# Side-chain replacements in a minibinder against a DUF1488 protein

The target was a DUF1488 domain-containing protein from an unclassified Variovorax.

Target sequence: MTSDAIYCFDRASVLFSIYPDGLTGRRVIAEISEDALRDLFGATGGGDSLVQACREHFGVIEQTALHHHRRDPTRPVALVTDDFSVSAVVSEA

Starting binder sequence: LLRELKKLIKNDPELFKDVKNYVLSFFMEKMNEEGVPNKEFDKIFAEKKKIYDSATSADELIDVLKKDFFNFKEFIKELIKKLKERIKKR

All structures and outcomes reflect a model's predictions, not laboratory measurements.

## Helix 2 and the contacts around target F9 and R27

In trial 1, the N21W/S25N variant was predicted to bind less well than the parent sequence (the best design so far, here the start). Binder W21 left target I6 for Y7, G47 and D48, while binder N25 hydrogen-bonded to the Y7 backbone. Binder L24 also lost target I6, suggesting that the larger side chains disturbed the seating of helix 2.

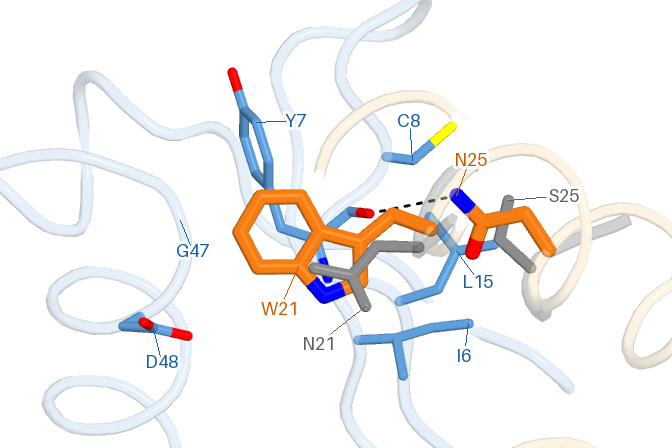
N21W/S25N near target I6, Y7, C8 and D48, with old side chains gray, new ones orange and target residues blue. Throughout, dashed lines are the polar contacts of just the one model drawn; the discussion ignores those that don't recur across predictions.

In trial 2, V36D/L79Y greatly impaired predicted binding. Binder D36 formed a salt bridge with target R27, but binder N32 lost its hydrogen bond to that residue's backbone. Y79 still lay against target F9, where its bulk and hydroxyl may have fitted less well than leucine.

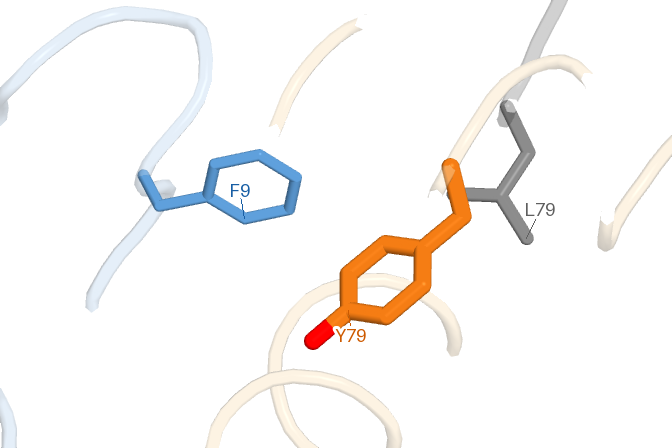
Binder L79Y beside target F9.

Trial 3, M31E/L79G, made the binder much worse in the model. Binder position 31 went from no steady target contact to grazing R27, while G79 almost lost target F9. Glycine offers a ring no side chain to rest on and tends to destabilize helices, either of which could have contributed.

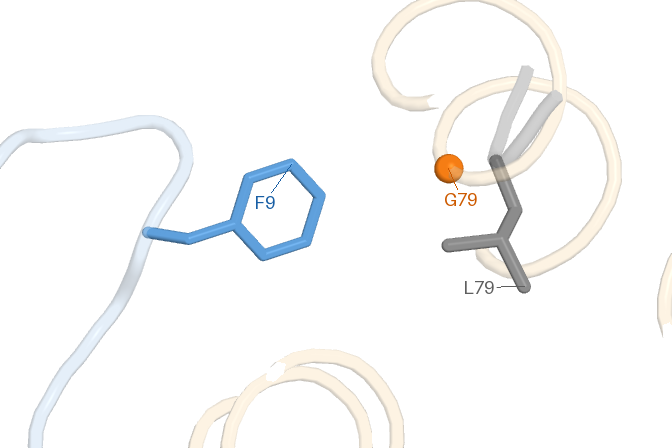
Binder L79G with target F9.

For F41P/L83K in trial 4, the predicted binding outlook was strongly negative. Binder F41 had rested against target R27, whereas P41 made no lasting contact and, as a proline, may have distorted helix 3. K83 still reached target F9 but brought a charge near its nonpolar ring.

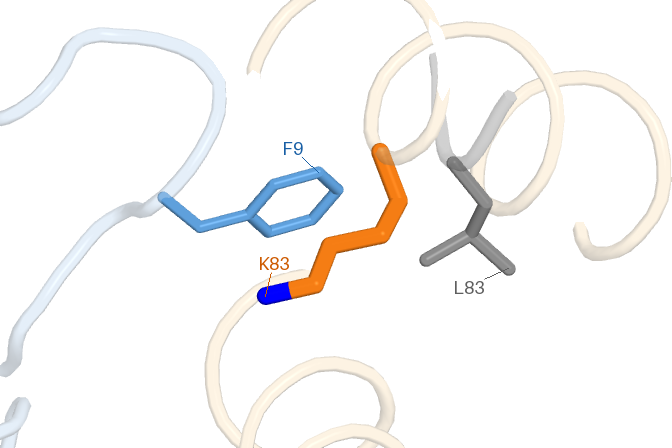
Binder L83K beside target F9.

Modelled binding moved downward with K17F/D18Y in trial 5. Binder F17 touched target G47 and D48 but could not reproduce lysine's salt bridge to D48. Y18 kept the aspartate's contacts with target Y7 and F9, leaving the lost charge pair as one plausible cause.

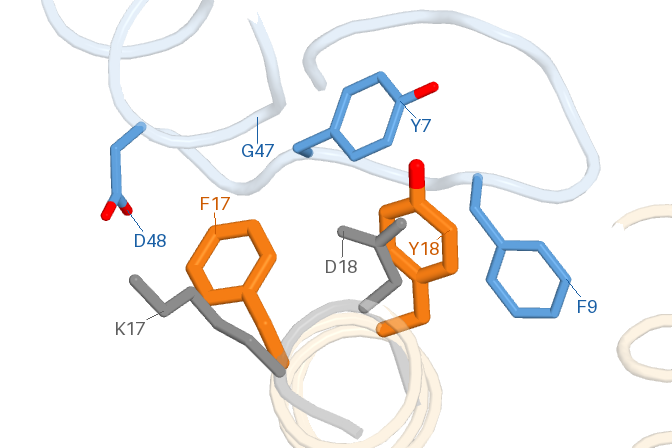
Binder K17F/D18Y with target Y7, F9, G47 and D48.

According to the prediction, N38L/K82R in trial 6 made the binder far worse at holding the target. R82 preserved the salt bridge to target D10. Binder N38 had hydrogen-bonded to target R27 and the backbone of L23 and G25, whereas L38 only leaned on Y19 and L23. This target loop probably needed a polar partner.

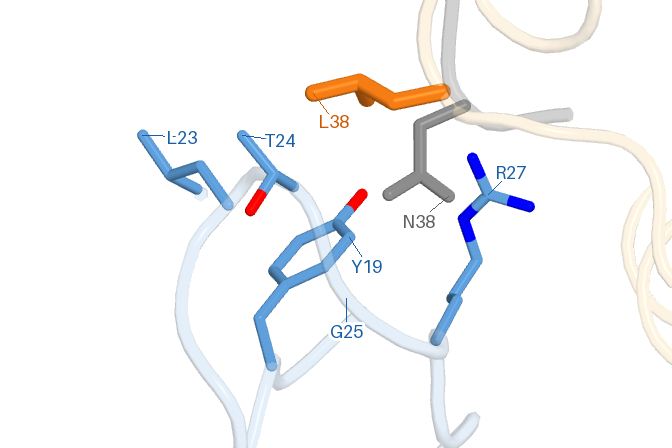
Binder N38L with target Y19, L23, T24, G25 and R27.

## Helices 2 and 3 along the target strands

For the S25A/P37G variant in trial 7, predicted binding was essentially unchanged, and the start remained the parent sequence. Binder S25 had only brushed target I6, C8 and L15, and A25 settled against C8. G37, like proline, scarcely reached target R27. The serine hydroxyl appeared dispensable.

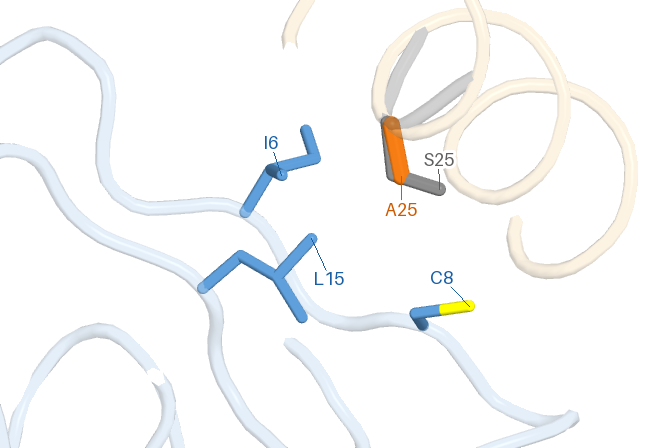
Binder S25A facing target I6, C8 and L15.

In trial 8, N21Q/Y22V sharply impaired computed binding. Binder Q21 kept target I6 and added Y7. Binder Y22, however, had spanned target C8, F9 and D10, and V22 reached only F9. Valine was probably too short to cover this stretch, and it also suits helices poorly.

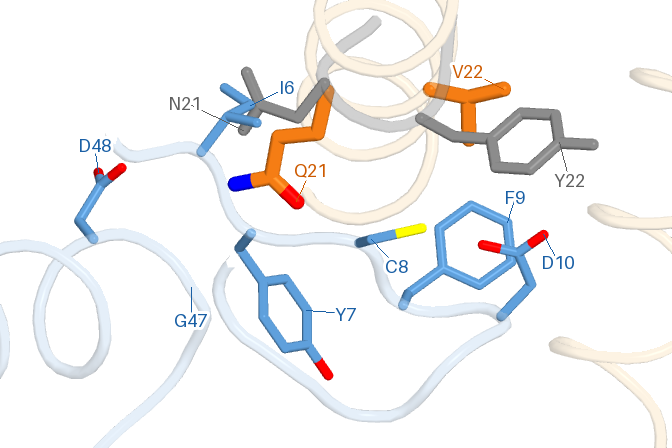
Binder N21Q/Y22V along target I6 through D10.

Trial 9, D18V/F45N, gave a binder expected to bind much less well. Binder V18 kept target F9 but lost Y7, and N45 only skimmed target D4, on which phenylalanine had rested. Both replacements thinned the interface, so either could have been responsible.

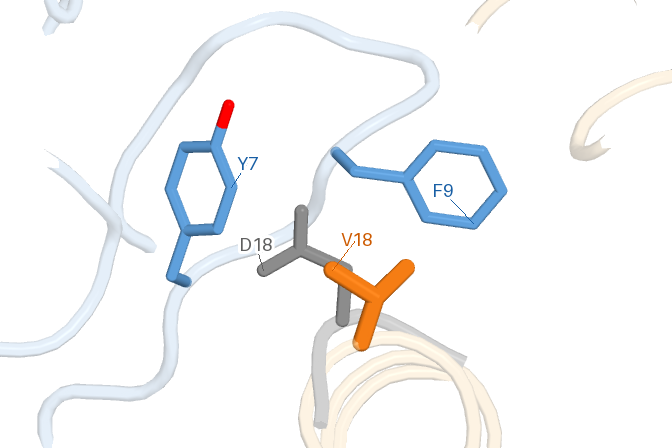
Binder D18V beside target Y7 and F9.

For S25I/D42N in trial 10, the computed outlook was neutral, and neither replacement was kept. Binder I25 engaged target I6, C8 and L15 more fully than serine had, but binder M28 lost L15, perhaps offsetting the gain. Position 42 stayed in marginal contact with target Y19.

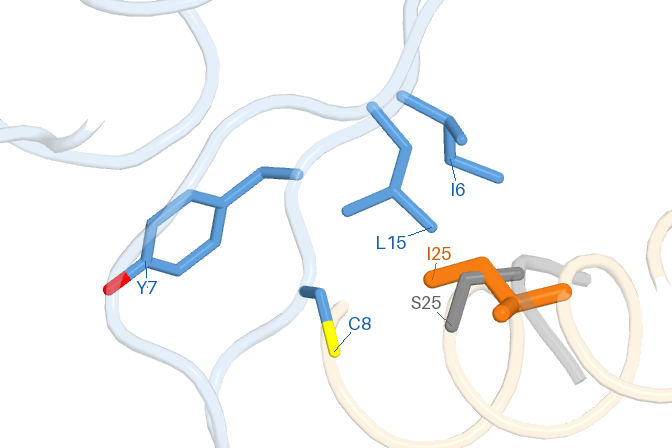
Binder S25I with target I6, Y7, C8 and L15.

With E29L/N32D in trial 11, modelled binding moved upward, and the variant became the parent sequence. Binder L29 exchanged a salt bridge with target R11 for nonpolar contact and stayed against L15. D32 kept target I29 but gave up asparagine's hydrogen bonds to R27. Leucine may have suited the hydrophobic L15 surface better than glutamate, although neither replacement was tested alone.

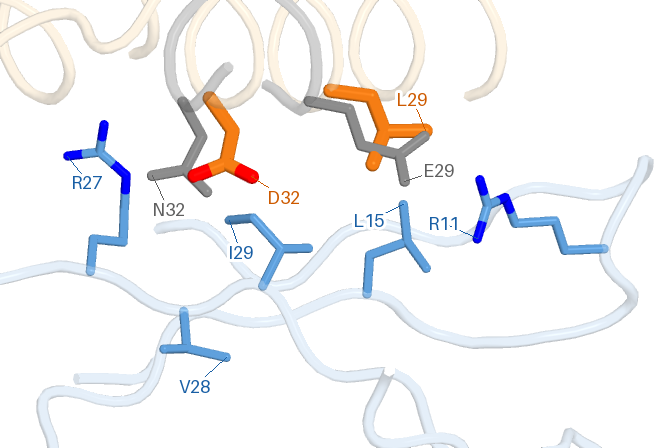
Binder E29L/N32D with target R11, L15, R27 and I29.

In trial 12, F16I/F45Y was predicted to weaken the binder's hold relative to the new parent sequence. Binder position 16 had no steady target contact in either form, and Y45 met target D4 as phenylalanine had. Binder D18 lost target Y7, but that had also happened in the neutral trial 10, so the contacts did not explain the decline.

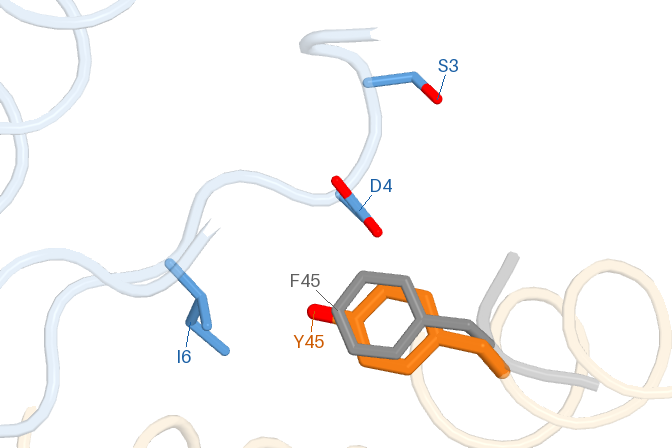
Binder F45Y near target S3, D4 and I6.

## The flanks at target F9 and the target's N-terminus

The L2K/R86K variant of trial 13 showed improved predicted binding and was carried forward. Binder position 2 made no steady contact with the target before or after, and K86 lay against target F9 just as arginine had. The contacts offered no reason for the gain.

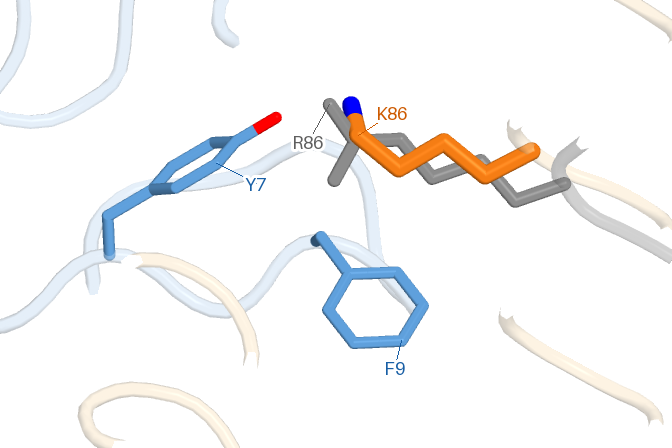
Binder R86K beside target Y7 and F9.

In trial 14, L24I/D42L improved modelled binding, and both replacements entered the parent sequence. Binder I24 stayed on target I6. Binder D42 had by then formed a salt bridge with target R27, whereas L42 lay against M1 and D4. R27 instead paired with binder D32 and hydrogen-bonded to the backbone of binder V36. Leucine may have both covered the target's N-terminus and removed a competing partner for R27.

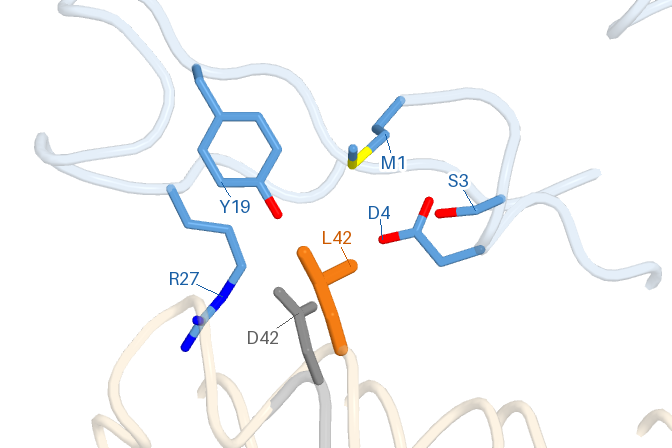
Binder D42L with target M1, D4, Y19 and R27.

Trial 15, V36R/K82Q, made the binder worse in the prediction. Binder Q82 still touched target F9 and D10 but lacked the charge for lysine's salt bridge to D10. R36 kept the backbone hydrogen bond to target R27 while placing a like charge nearby. Either electrostatic change could have been costly.

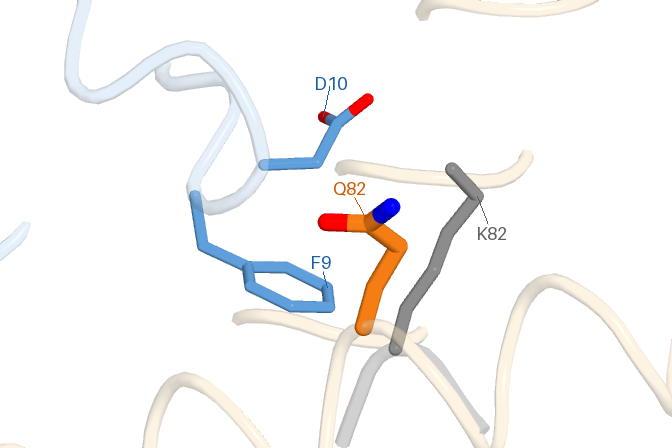
Binder K82Q beside target F9 and D10.

For F41Q/K86L in trial 16, the modelled binding outlook was negative. L86 remained on target F9. Binder Q41 added a hydrogen bond to target R27, but R27 lost its links to binder D32 and V36. The flat phenylalanine ring may have held the arginine in a better position for those partners.

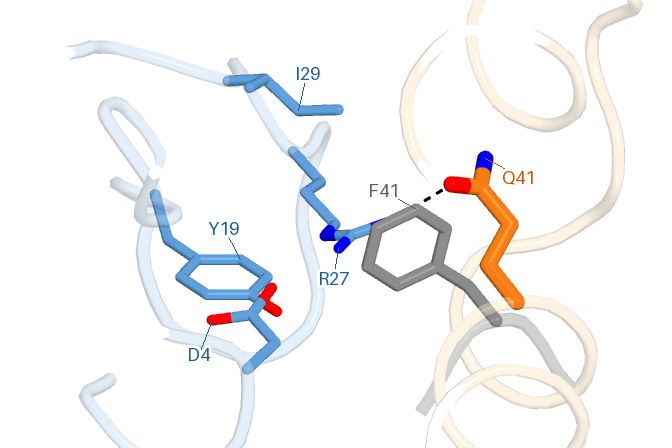
Binder F41Q with target D4, Y19, R27 and I29.

## The binder's scaffold and its target-facing helices

With I51V/L65I in trial 17, computed binding moved neither up nor down appreciably, and the parent sequence was retained. Neither binder position had a steady target contact before or after, and both stayed hydrophobic, consistent with the lack of effect.

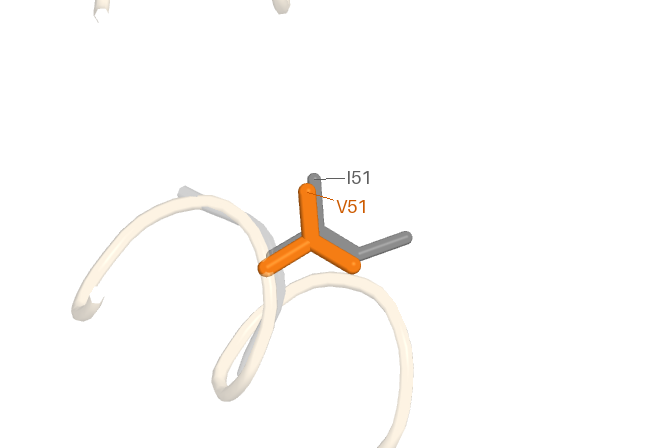
Binder I51V, with no target residue close enough to be drawn.

According to the model, S25N/D32E in trial 18 left the binder far worse at holding the target. E32 preserved the contacts with target R27 and I29. Binder S25 now rested on target I6 and C8, and N25 traded I6 for a hydrogen bond to the Y7 backbone. Binder M28 also lost target D4, suggesting that the longer side chains shifted helix 2.

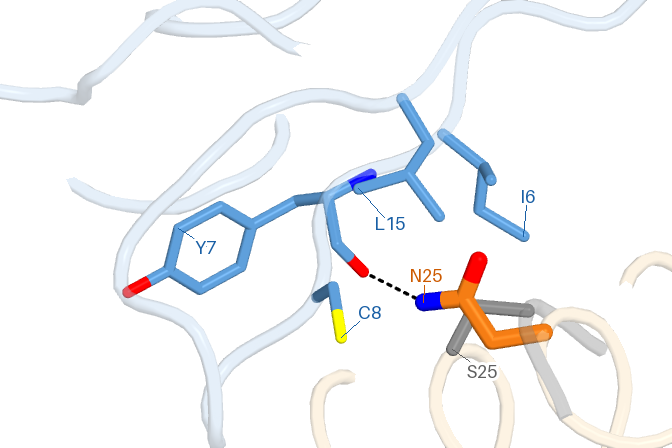
Binder S25N facing target I6, Y7, C8 and L15.

For the L42I/L79D variant in trial 19, predicted binding deteriorated severely. Binder I42 kept target M1 but lost D4, and D79 no longer made steady contact with target F9. A carboxylate was probably a poor substitute for leucine beside that ring, although I42 may have shared the cost.

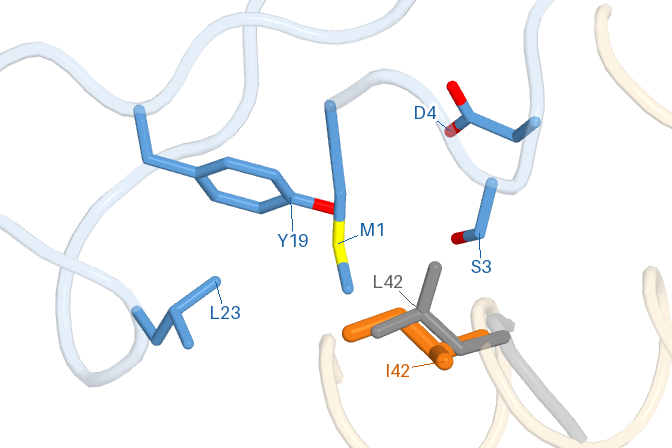
Binder L42I with target M1, S3, D4, Y19 and L23.

## The interface as a whole

The best design came from trial 14. It carried L2K/L24I/E29L/N32D/D42L/R86K and was predicted to bind far better than the start, with a confidently modelled interface.

Final binder sequence: LKRELKKLIKNDPELFKDVKNYVISFFMLKMDEEGVPNKEFLKIFAEKKKIYDSATSADELIDVLKKDFFNFKEFIKELIKKLKEKIKKR

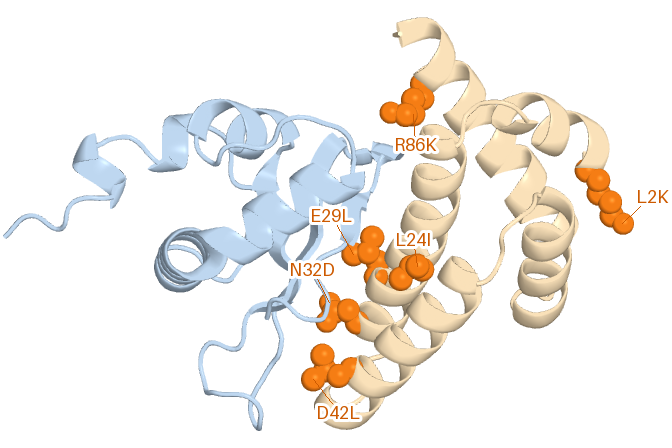
The final complex, with the target pale blue, the binder pale orange and side chains that differ from the start as orange spheres.

The predictions favored a largely nonpolar cover for target F9, built from binder Y22, L79 and L83 with D18 and K86 alongside. Along the target strands, they favored hydrophobic I24, M28 and L29, with serine, alanine or isoleucine tolerated at binder position 25. Binder L42 and F45 extended this surface over the target's N-terminal segment.

Polar groups were favored where they had specific partners: binder K17 opposite target D48, binder K82 opposite target D10, and binder N38 against the backbone of the target loop. Target R27 appeared best served by a short acid at binder position 32 and an aromatic ring at 41.

Because replacements came in pairs, individual effects remained inferences. With that caution, the predictions argued against tyrosine, glycine or aspartate at binder position 79, asparagine at 25, proline in helix 3, smaller side chains at 22, 41 or 45, and loss of the charges at 17 or 82. Added hydrogen bonds or salt bridges did not by themselves ensure better predicted binding.